# Side-chain replacements in an antibody Fv against a plasmid stabilization protein

The target is a plasmid stabilization protein from Alphaproteobacteria, or possibly one domain of it: MKTVEIKQRAMDDLREISDYIARDDPSQAESYIAELLKRIAWVGDNPLLYRVRLRWKYDLRIAHHGRYQIVYRADDVSVVILRVAHSSRDLNALLEEIE

The starting Fv: VH: QVQLQQSGAELVKPGASVKLSCKASGYTFIGYEMYWVKQRPGQGLEWIGEIYPVNGETNFNEKFKSKATLTVDKSSSTAYMQLSSLTSEDSAVYYCTRMGYRHYWGQGTLVTVSA VL: DIQMTQSPASLSVSVGETVTITCRASENIYKLLAWYQQKQGKSPQLLVYAASNLADGVPSRFSGSGSGTQYSLKINSLQSEDFGSYYCQHSDENTVTFGGGTKLEIK

Co-folded model of the target and the binder:
């Protein structure tokens, strides 16, 4: 079992998603964030289920949950969540925002 | 030590098929895509396709989609590429590679198609 | 599909000179570009990944740079072991594209 780290930008992403949904339905925002966090925990347990999608400065993998994508990397000891974004977002442009 | 050990040189006739192997060691084989690259003598590098060992999912350069078949044997950590309906244009060195910042290349397998 | 245009196709230079090889993409590739060196009869070896990161064991005389559609590999103070072919490479989730290559020859 590897440790899961959620980078600050990914935490900010989760907050932005929560705020967006909560405009219409605060309880649905809460339950959806809980689902995303469960998916992140699943990624921590199963980091190699998703193939490498981008060869950035790290080998990056993508897990999906509904219309959202969880961008992460895995090494021997940890899984690092870098971004959580709607699938309509250009994935390559998201990487530039991490800089 | 990570190694990608490829099978030996092949001399084959036009119209035949050949199956090349690439045995991986020193890393978690199933967690990383295996890429195949062609290089004709004196020419550049040309991507053939890739396979993800966990589920056998493949992507191909459209040029090679009907030429190459990619498979894996997870228990032996070995990737295979079969080339079918060989012509002289298939005479090349073929590499297996794991790309990325942790990269590894096989030594290459020479395939010579000669009447 | 993304096209990668590599130049020059060949270059004849002396030991000690500085060399720049360029690679132009048909659209923004977000620094998802690698450089490989291939010596005659050998497998390619990674020099640079993500446009500017040196691979392990690569001498500091090599450097990569660029963004958007324009990328360069620079070799300062060329050594005799640096002669060979050089390739840029881009990949996205579905395709891998190599540049046409640059053959670096001793003058």
């Amino acid at each position: 079992m590897k440790t899961v780290e959620i980078k600050q930008r990914a935490m900010d992403d989760l907050r932005e998603i929560s705020d967006y949904i909560a405009r219409d339905d605060p309880s649905q925002a809460e339950s959806y964030i809980a689902e995303l966090l469960k998916r992140i925990a699943w990624v921590g347990d199963n980091p190699l289920l998703y193939r490498v999608r981008l060869r950035w400065k790290y080998d990056l993998r993508i897990a999906h949950h509904g219309r959202y994508q969880i961008v992460y990397r895995a090494d021997d000891v940890s899984v690092v969540i870098l971004r959580v974004a709607h699938s309509s977002r250009d994935l390559n442009a998201l990487l530039e925002e991490i800089e | 030590q990570v190694q990608l050990q490829q099978s030996g040189a092949e001399l084959v006739k036009p119209g035949a098929s050949v199956k090349l192997s690439c045995k991986a060691s020193g890393y978690t084989f199933i967690g990383y895509e295996m890429y195949w690259v062609k290089q004709r003598p004196g020419q550049g590098l040309e991507w053939i396709g890739e396979i993800y060992p966990v589920n056998g999912e493949t992507n191909f350069n459209e040029k090679f989609k009907s030429k190459a078949t990619l498979t894996v044997d997870k228990s032996s950590s070995t990737a295979y590429m079969q080339l079918s309906s060989l012509t002289s244009e298939d005479s090349a060195v073929y590499y297996c590679t794991r790309m990325g910042y942790r990269h590894y290349w096989g030594q290459g397998t020479l395939v010579t198609v000669s009447a | 599909d993304i096209q990668m245009t590599q130049s020059p196709a060949s270059l004849s230079v002396s030991v000690g000179e500085t060399v720049t090889i360029t690679c132009r993409a048909s659209e923004n590739i977000y620094k998802l570009l690698a450089w490989y060196q291939q010596k005659q009869g050998k497998s390619p070896q990674l020099l640079v990944y993500a446009a500017s990161n040196l691979a392990d064991g690569v001498p500091s005389r090599f450097s990569g740079s660029g963004s958007g559609t324009q990328y360069s590999l620079k070799i300062n103070s060329l050594q005799s072991e640096d002669f060979g072919s050089y390739y840029c490479q881009h990949s996205d989730e579905n395709t891998v594209t190599f540049g046409g290559g640059t053959k670096l020859e001793i003058k």

The site centers on the arginine-rich target stretch from L48 to R61, with A74 and the largely helical region from D90 to E96 alongside. Binder residues are labeled heavy or light, and numbering is sequential along each chain rather than by an antibody scheme. All structures and outcomes here are computed, not measured, and real binding may differ.

1. We begin with heavy Y35W, whose predicted binding is weaker than that of the starting design. In CDR-H1, the tyrosine lies against target R55 and hydrogen-bonds to it. The tryptophan cannot be placed reliably, so its extra bulk and missing hydroxyl are only plausible causes.

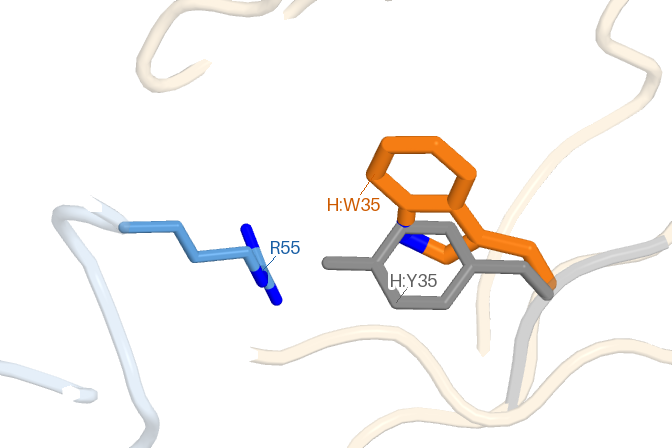
Heavy Y35W beside target R55, with the old side chain in gray, the new one in orange and the target in blue. Dashes in these pictures mark polar contacts in a single prediction; the discussion ignores those that don't recur across predictions.

2. For light L32K, the computed effect on binding is unfavorable. This CDR-L1 leucine rests against target W56, while the lysine's position is uncertain. A charged group is probably a poor substitute in this hydrophobic contact.

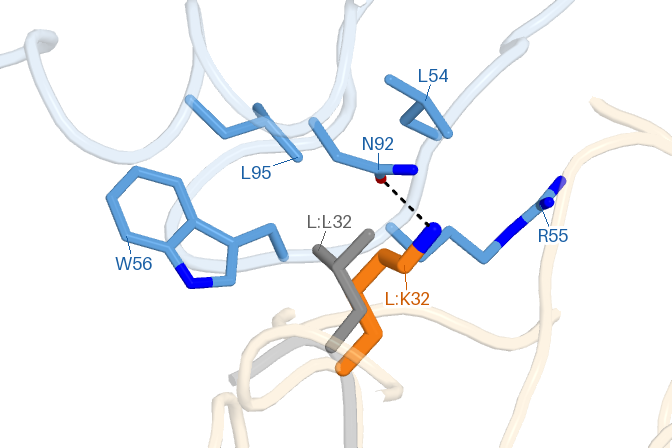
Light L32K with target L54, R55, W56, N92 and L95.

3. After light D92Y, the Fv is expected to bind about as before. The CDR-L3 aspartate only grazes target R53 and R55, whereas the tyrosine packs against target N92. However, neighboring light E93 loses its backbone hydrogen bond to target R51 and its packing and salt bridge with target R53. Gain and loss may cancel, and the replacement is not kept.

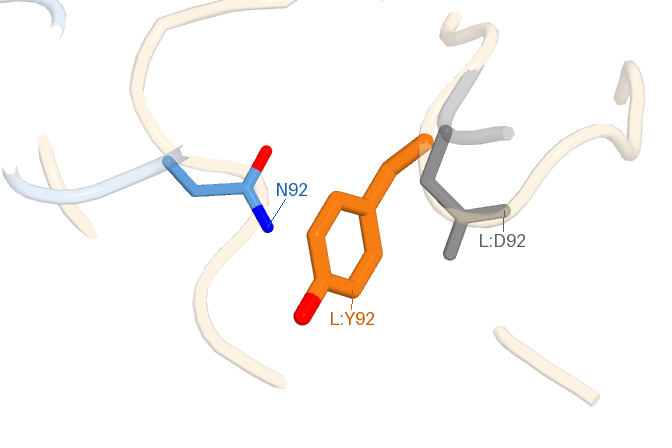
Light D92Y with target N92.

4. According to the model, heavy T28V likely diminishes binding. The CDR-H1 threonine sits against target L48. Valine is about the same size and might seem a natural partner for leucine, but it has no dependable placement, and the contacts leave the loss unexplained.

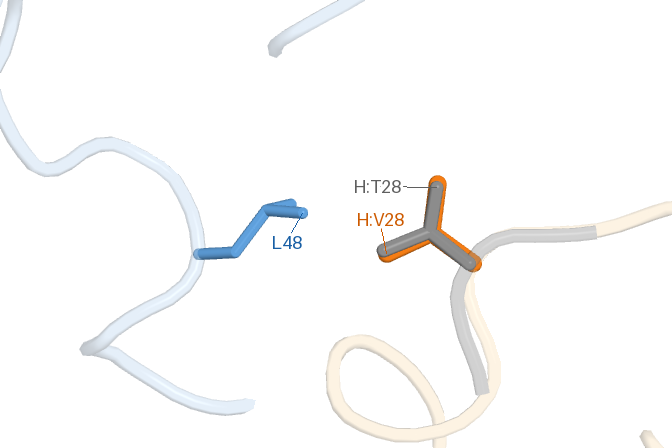
Heavy T28V with target L48.

5. The variant assessed here is heavy V54M, and its predicted binding is stronger than that of the running best. In CDR-H2, valine hardly reaches target L48, but methionine packs against it. The longer, flexible side chain seems to close a hydrophobic gap. This becomes the running best.

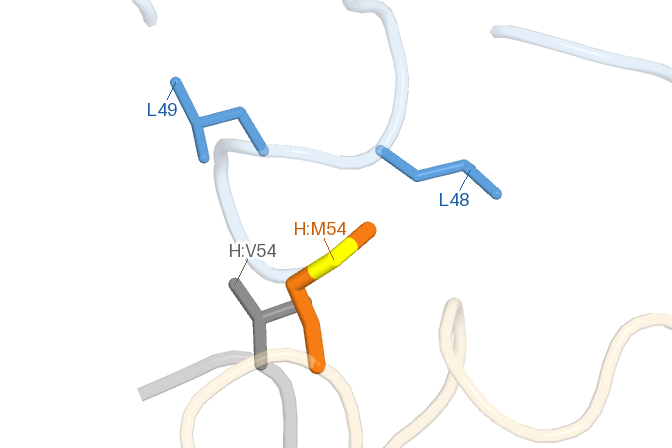
Heavy V54M with target L48 and L49.

6. Heavy G31Q has a strongly unfavorable predicted effect. The backbone of this CDR-H1 glycine hydrogen-bonds to target R61, and the model gives no trustworthy position for glutamine. A side chain here may crowd the interface or bend the loop away from that bond.

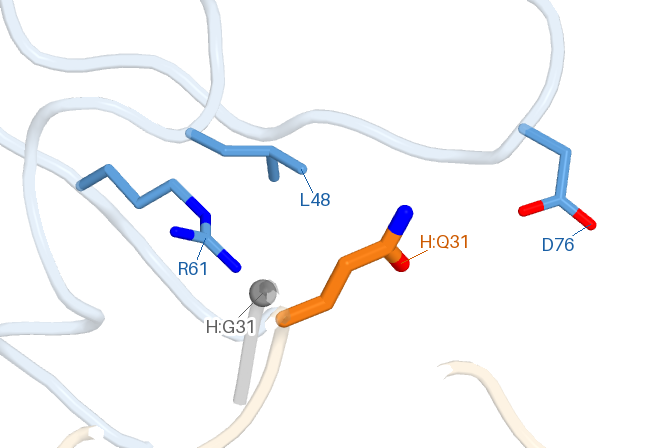
Heavy G31Q with target L48, R61 and D76.

7. With heavy Y32S, the Fv is predicted to bind more loosely. The CDR-H1 tyrosine brushes target V52, D59, R61 and A74. Serine holds no consistent contact, and heavy Y101 also stops packing against target D59. The ring may therefore help support its neighbors, despite its own light touch on the target.

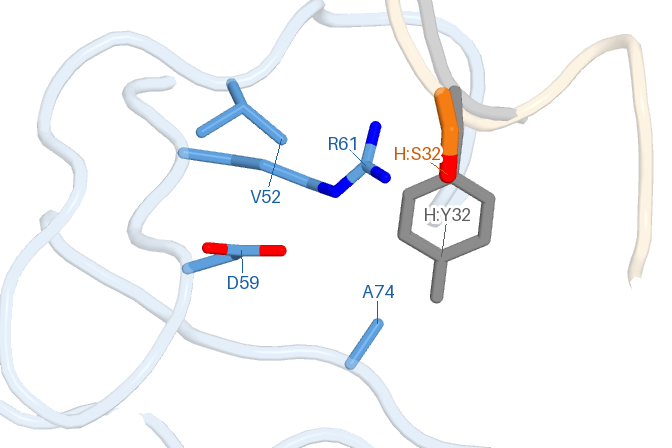
Heavy Y32S with target V52, D59, R61 and A74.

8. The model suggests that heavy E33Q greatly enhances binding. In the running best, this CDR-H1 glutamate forms a salt bridge with target R55. Glutamine gives that up to pack against target R51 and V52 and hydrogen-bond to the V52 backbone. Elsewhere, heavy Y32 settles against target V52, light Y30 meets target A93, and light S91 recovers a hydrogen bond to target R55 seen in the starting design. The neutral amide appears to seat the whole Fv better, and it is carried forward.

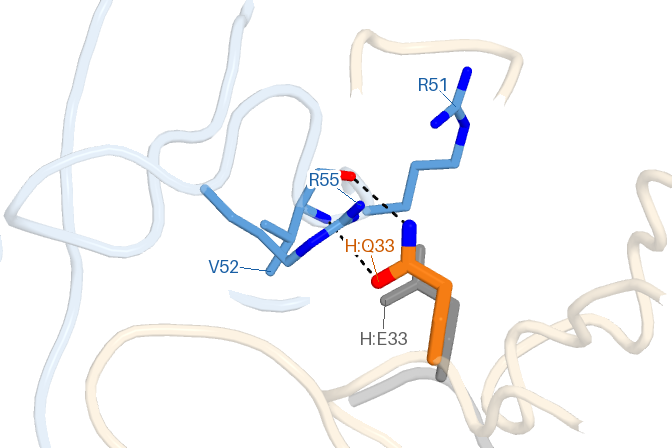
Heavy E33Q with target R51, V52 and R55.

9. Next is light Y49D, whose modelled binding is weaker than that of the running best. This framework tyrosine lies against target K57, which aspartate scarcely reaches, and light L32 loses its packing with target L95. An opposite charge on so short a side chain apparently cannot replace the ring's surface.

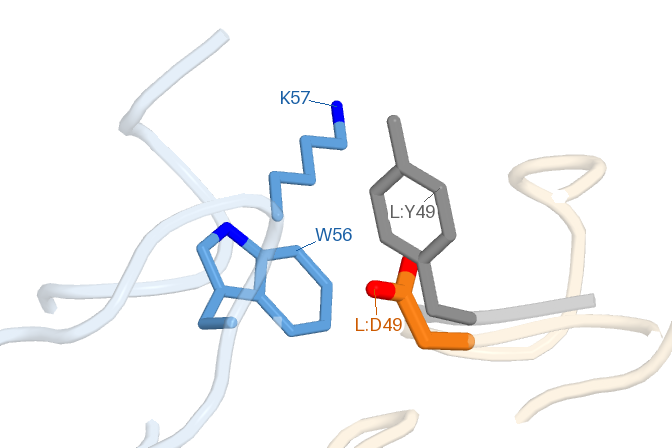
Light Y49D with target W56 and K57.

10. For heavy Y35D/M99L, the computed effect is favorable. Heavy D35 makes a salt bridge with target R55 in place of the tyrosine's hydrogen bond, and heavy L99 in CDR-H3 packs against that arginine, which methionine only skimmed. Heavy E50 also gains a salt bridge to target R55, while light S91 loses its hydrogen bond there, and heavy Y52 adds one to the backbone of target Y50. Carboxylates plus a hydrophobic flank plausibly suit arginine well, but this step cannot separate the two replacements. Both join the running best.

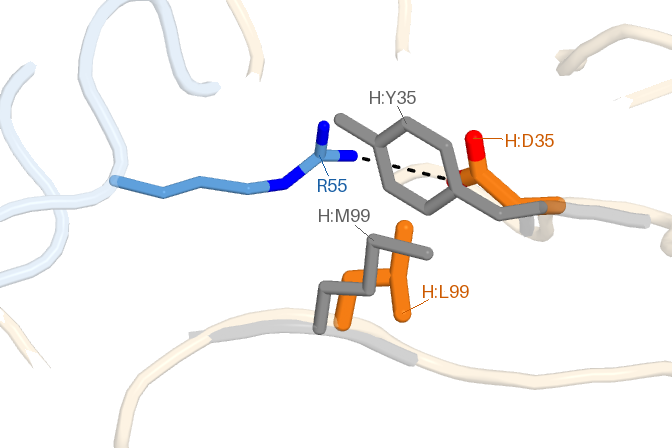
Heavy Y35D/M99L with target R55.

11. After light L32A, binding is expected to be looser. The leucine now lies against both target W56 and L95, whereas alanine has only a glancing contact with target R55. A methyl group seems too small to span this hydrophobic patch.

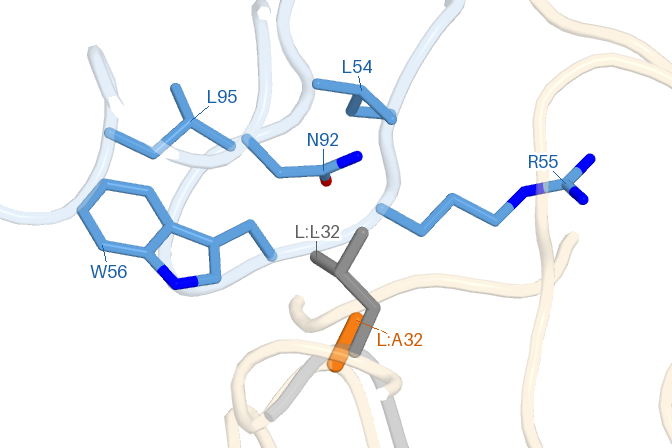
Light L32A with target L54, R55, W56, N92 and L95.

12. By the model's account, light L32E likely diminishes binding. Glutamate still packs against target W56 but misses target L95, and a new salt bridge from heavy E50 to target R51 does not compensate. Together with the lysine and alanine results, this suggests that the position needs both reach and hydrophobicity.

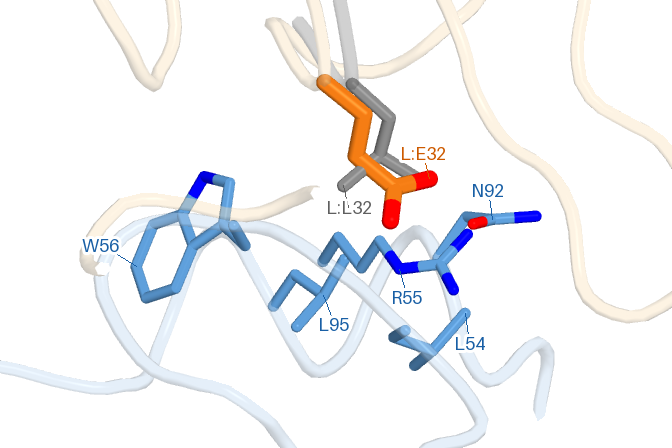
Light L32E with target L54, R55, W56, N92 and L95.

13. This step tests heavy Y52R, and predicted binding is weaker than that of the running best. The CDR-H2 tyrosine hydrogen-bonds to target R61 and to the backbones of target L48 and Y50, while packing against target Y50 and R51. Arginine retains only the R51 packing and bonds to the target L49 backbone instead. Packing is also lost between heavy Q33 and target V52, and between light Y30 and target A93. Besides dismantling this network, the replacement probably suffers from placing a positive charge among target arginines.

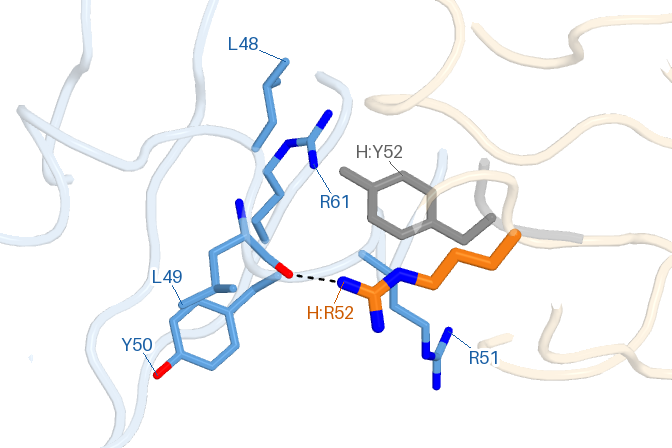
Heavy Y52R with target L48, L49, Y50, R51 and R61.

14. The predicted effect of light E93Y is essentially neutral. Tyrosine at this CDR-L3 position keeps the backbone hydrogen bond to target R51 and the packing against target R53. The salt bridge with R53 goes, but one appears between heavy E50 and target R51. Either the original bridge matters little or the new one offsets it. The glutamate stays.

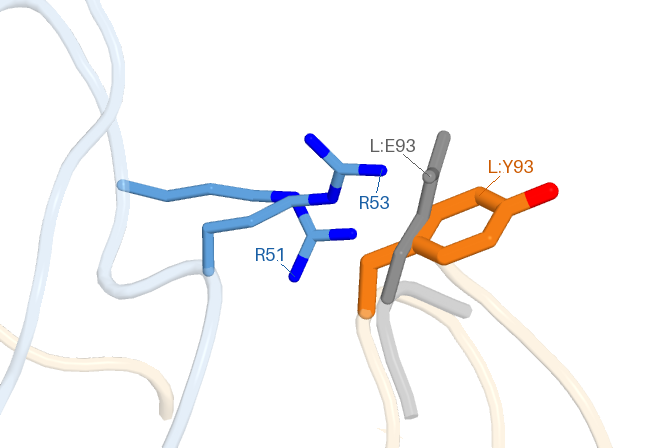
Light E93Y with target R51 and R53.

15. With light N94Y, the Fv is predicted to bind much as before. In CDR-L3, asparagine's hydrogen bond to target R51 gives way to tyrosine packing against the same residue. The trade appears even, and the running best is unchanged.

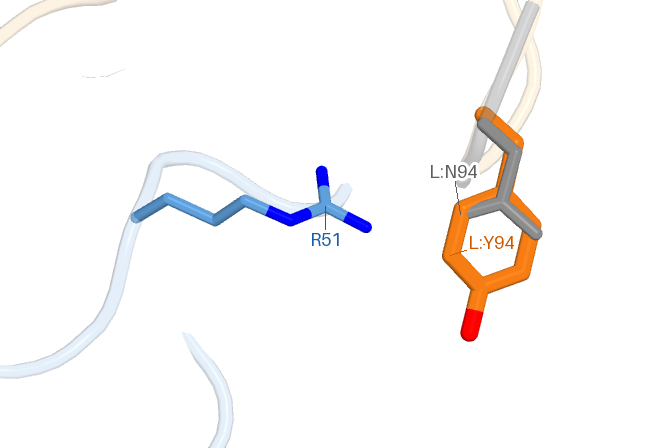
Light N94Y with target R51.

16. In the model, heavy N59S/light A50V has little effect on binding. In CDR-H2, serine drops the asparagine's marginal contact with target R51. In CDR-L2, valine sits against target W56 and K57, as alanine did. Elsewhere, heavy Y32 gains packing with target D59, light L32 switches from target L95 to L54, and light Y30 loses target A93. The contacts seem merely redistributed, and neither replacement is kept.

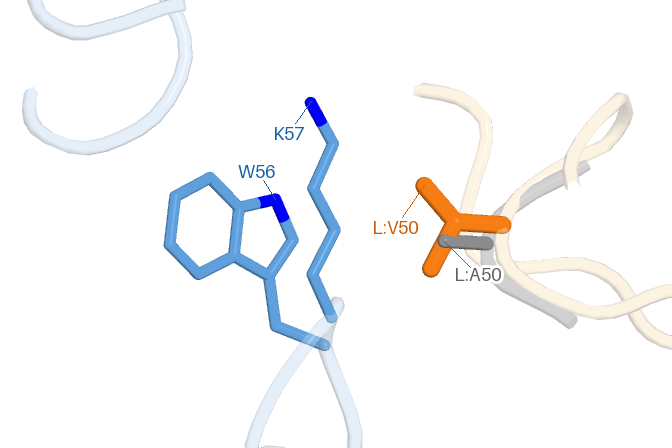
Light A50V with target W56 and K57.

17. Here the variant is light Y30H/E93D, with predicted binding on par with the running best. In CDR-L1, histidine preserves the packing against target N92 and A93, and exchanges a hydrogen bond to target D90 for packing and a hydrogen bond with target E96. The aspartate reproduces glutamate's contacts with target R51 and R53, salt bridge included. Similar chemistry probably explains the tie, and the pair is not carried forward.

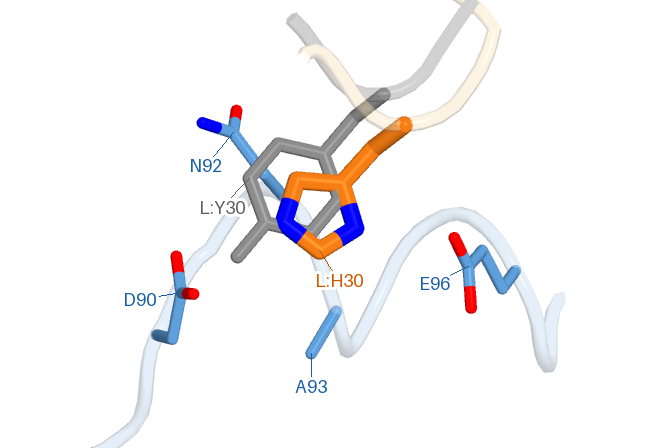
Light Y30H with target D90, N92, A93 and E96.

18. For heavy N59Y, the computed effect is about nil. Tyrosine packs against target R51, which asparagine only brushed. The contacts do not show why this added packing brings no benefit, and the asparagine remains.

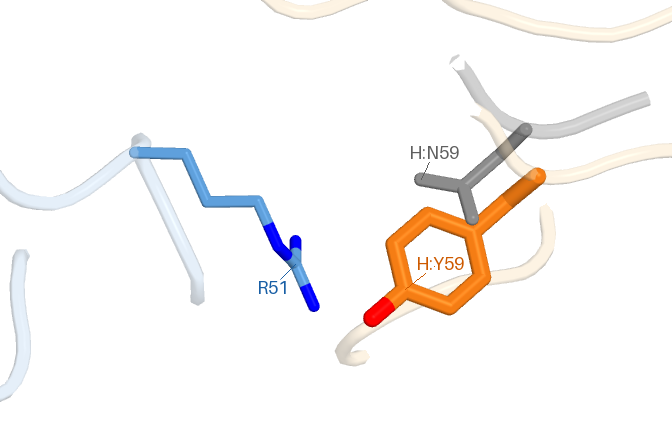
Heavy N59Y with target R51.

The best design overall comes from step 10, carries heavy E33Q/Y35D/V54M/M99L, and is predicted to bind far better than the start: VH: QVQLQQSGAELVKPGASVKLSCKASGYTFIGYQMDWVKQRPGQGLEWIGEIYPMNGETNFNEKFKSKATLTVDKSSSTAYMQLSSLTSEDSAVYYCTRLGYRHYWGQGTLVTVSA VL: DIQMTQSPASLSVSVGETVTITCRASENIYKLLAWYQQKQGKSPQLLVYAASNLADGVPSRFSGSGSGTQYSLKINSLQSEDFGSYYCQHSDENTVTFGGGTKLEIK

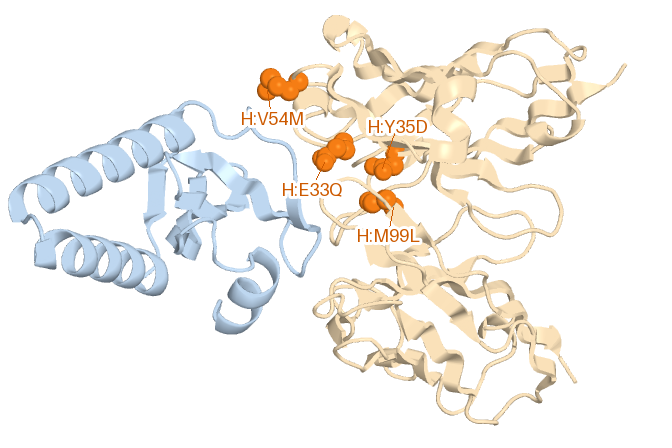
The final complex, with the target in pale blue, the binder in pale orange and the side chains of heavy E33Q/Y35D/V54M/M99L as orange spheres.

Against this target, the predictions favor a heavy chain fitted closely to the stretch from target L48 to R61. They prefer a long hydrophobic side chain at heavy 54 to reach target L48, and a neutral amide at heavy 33 to bond with the target V52 backbone. Around target R55, they favor aspartate at heavy 35 and leucine at heavy 99, tested only together and joined by heavy E50. Glycine at heavy 31, threonine at heavy 28 and the tyrosines at heavy 32 and 52 each outperform the one alternative tried. Heavy R98 and Y101 engage target D59 but remain untested.

On the light chain, the predictions favor leucine at 32 against target W56 and L95, and an aromatic ring at 49 against target K57. Light 30, 50, 92, 93 and 94 and heavy 59 tolerate the replacements tried, without gain. The changes to avoid, judging by predicted binding, are a large side chain at heavy 31 above all, then tryptophan at heavy 35, a small or charged residue at light 32, and loss of the ring at heavy 32, heavy 52 or light 49.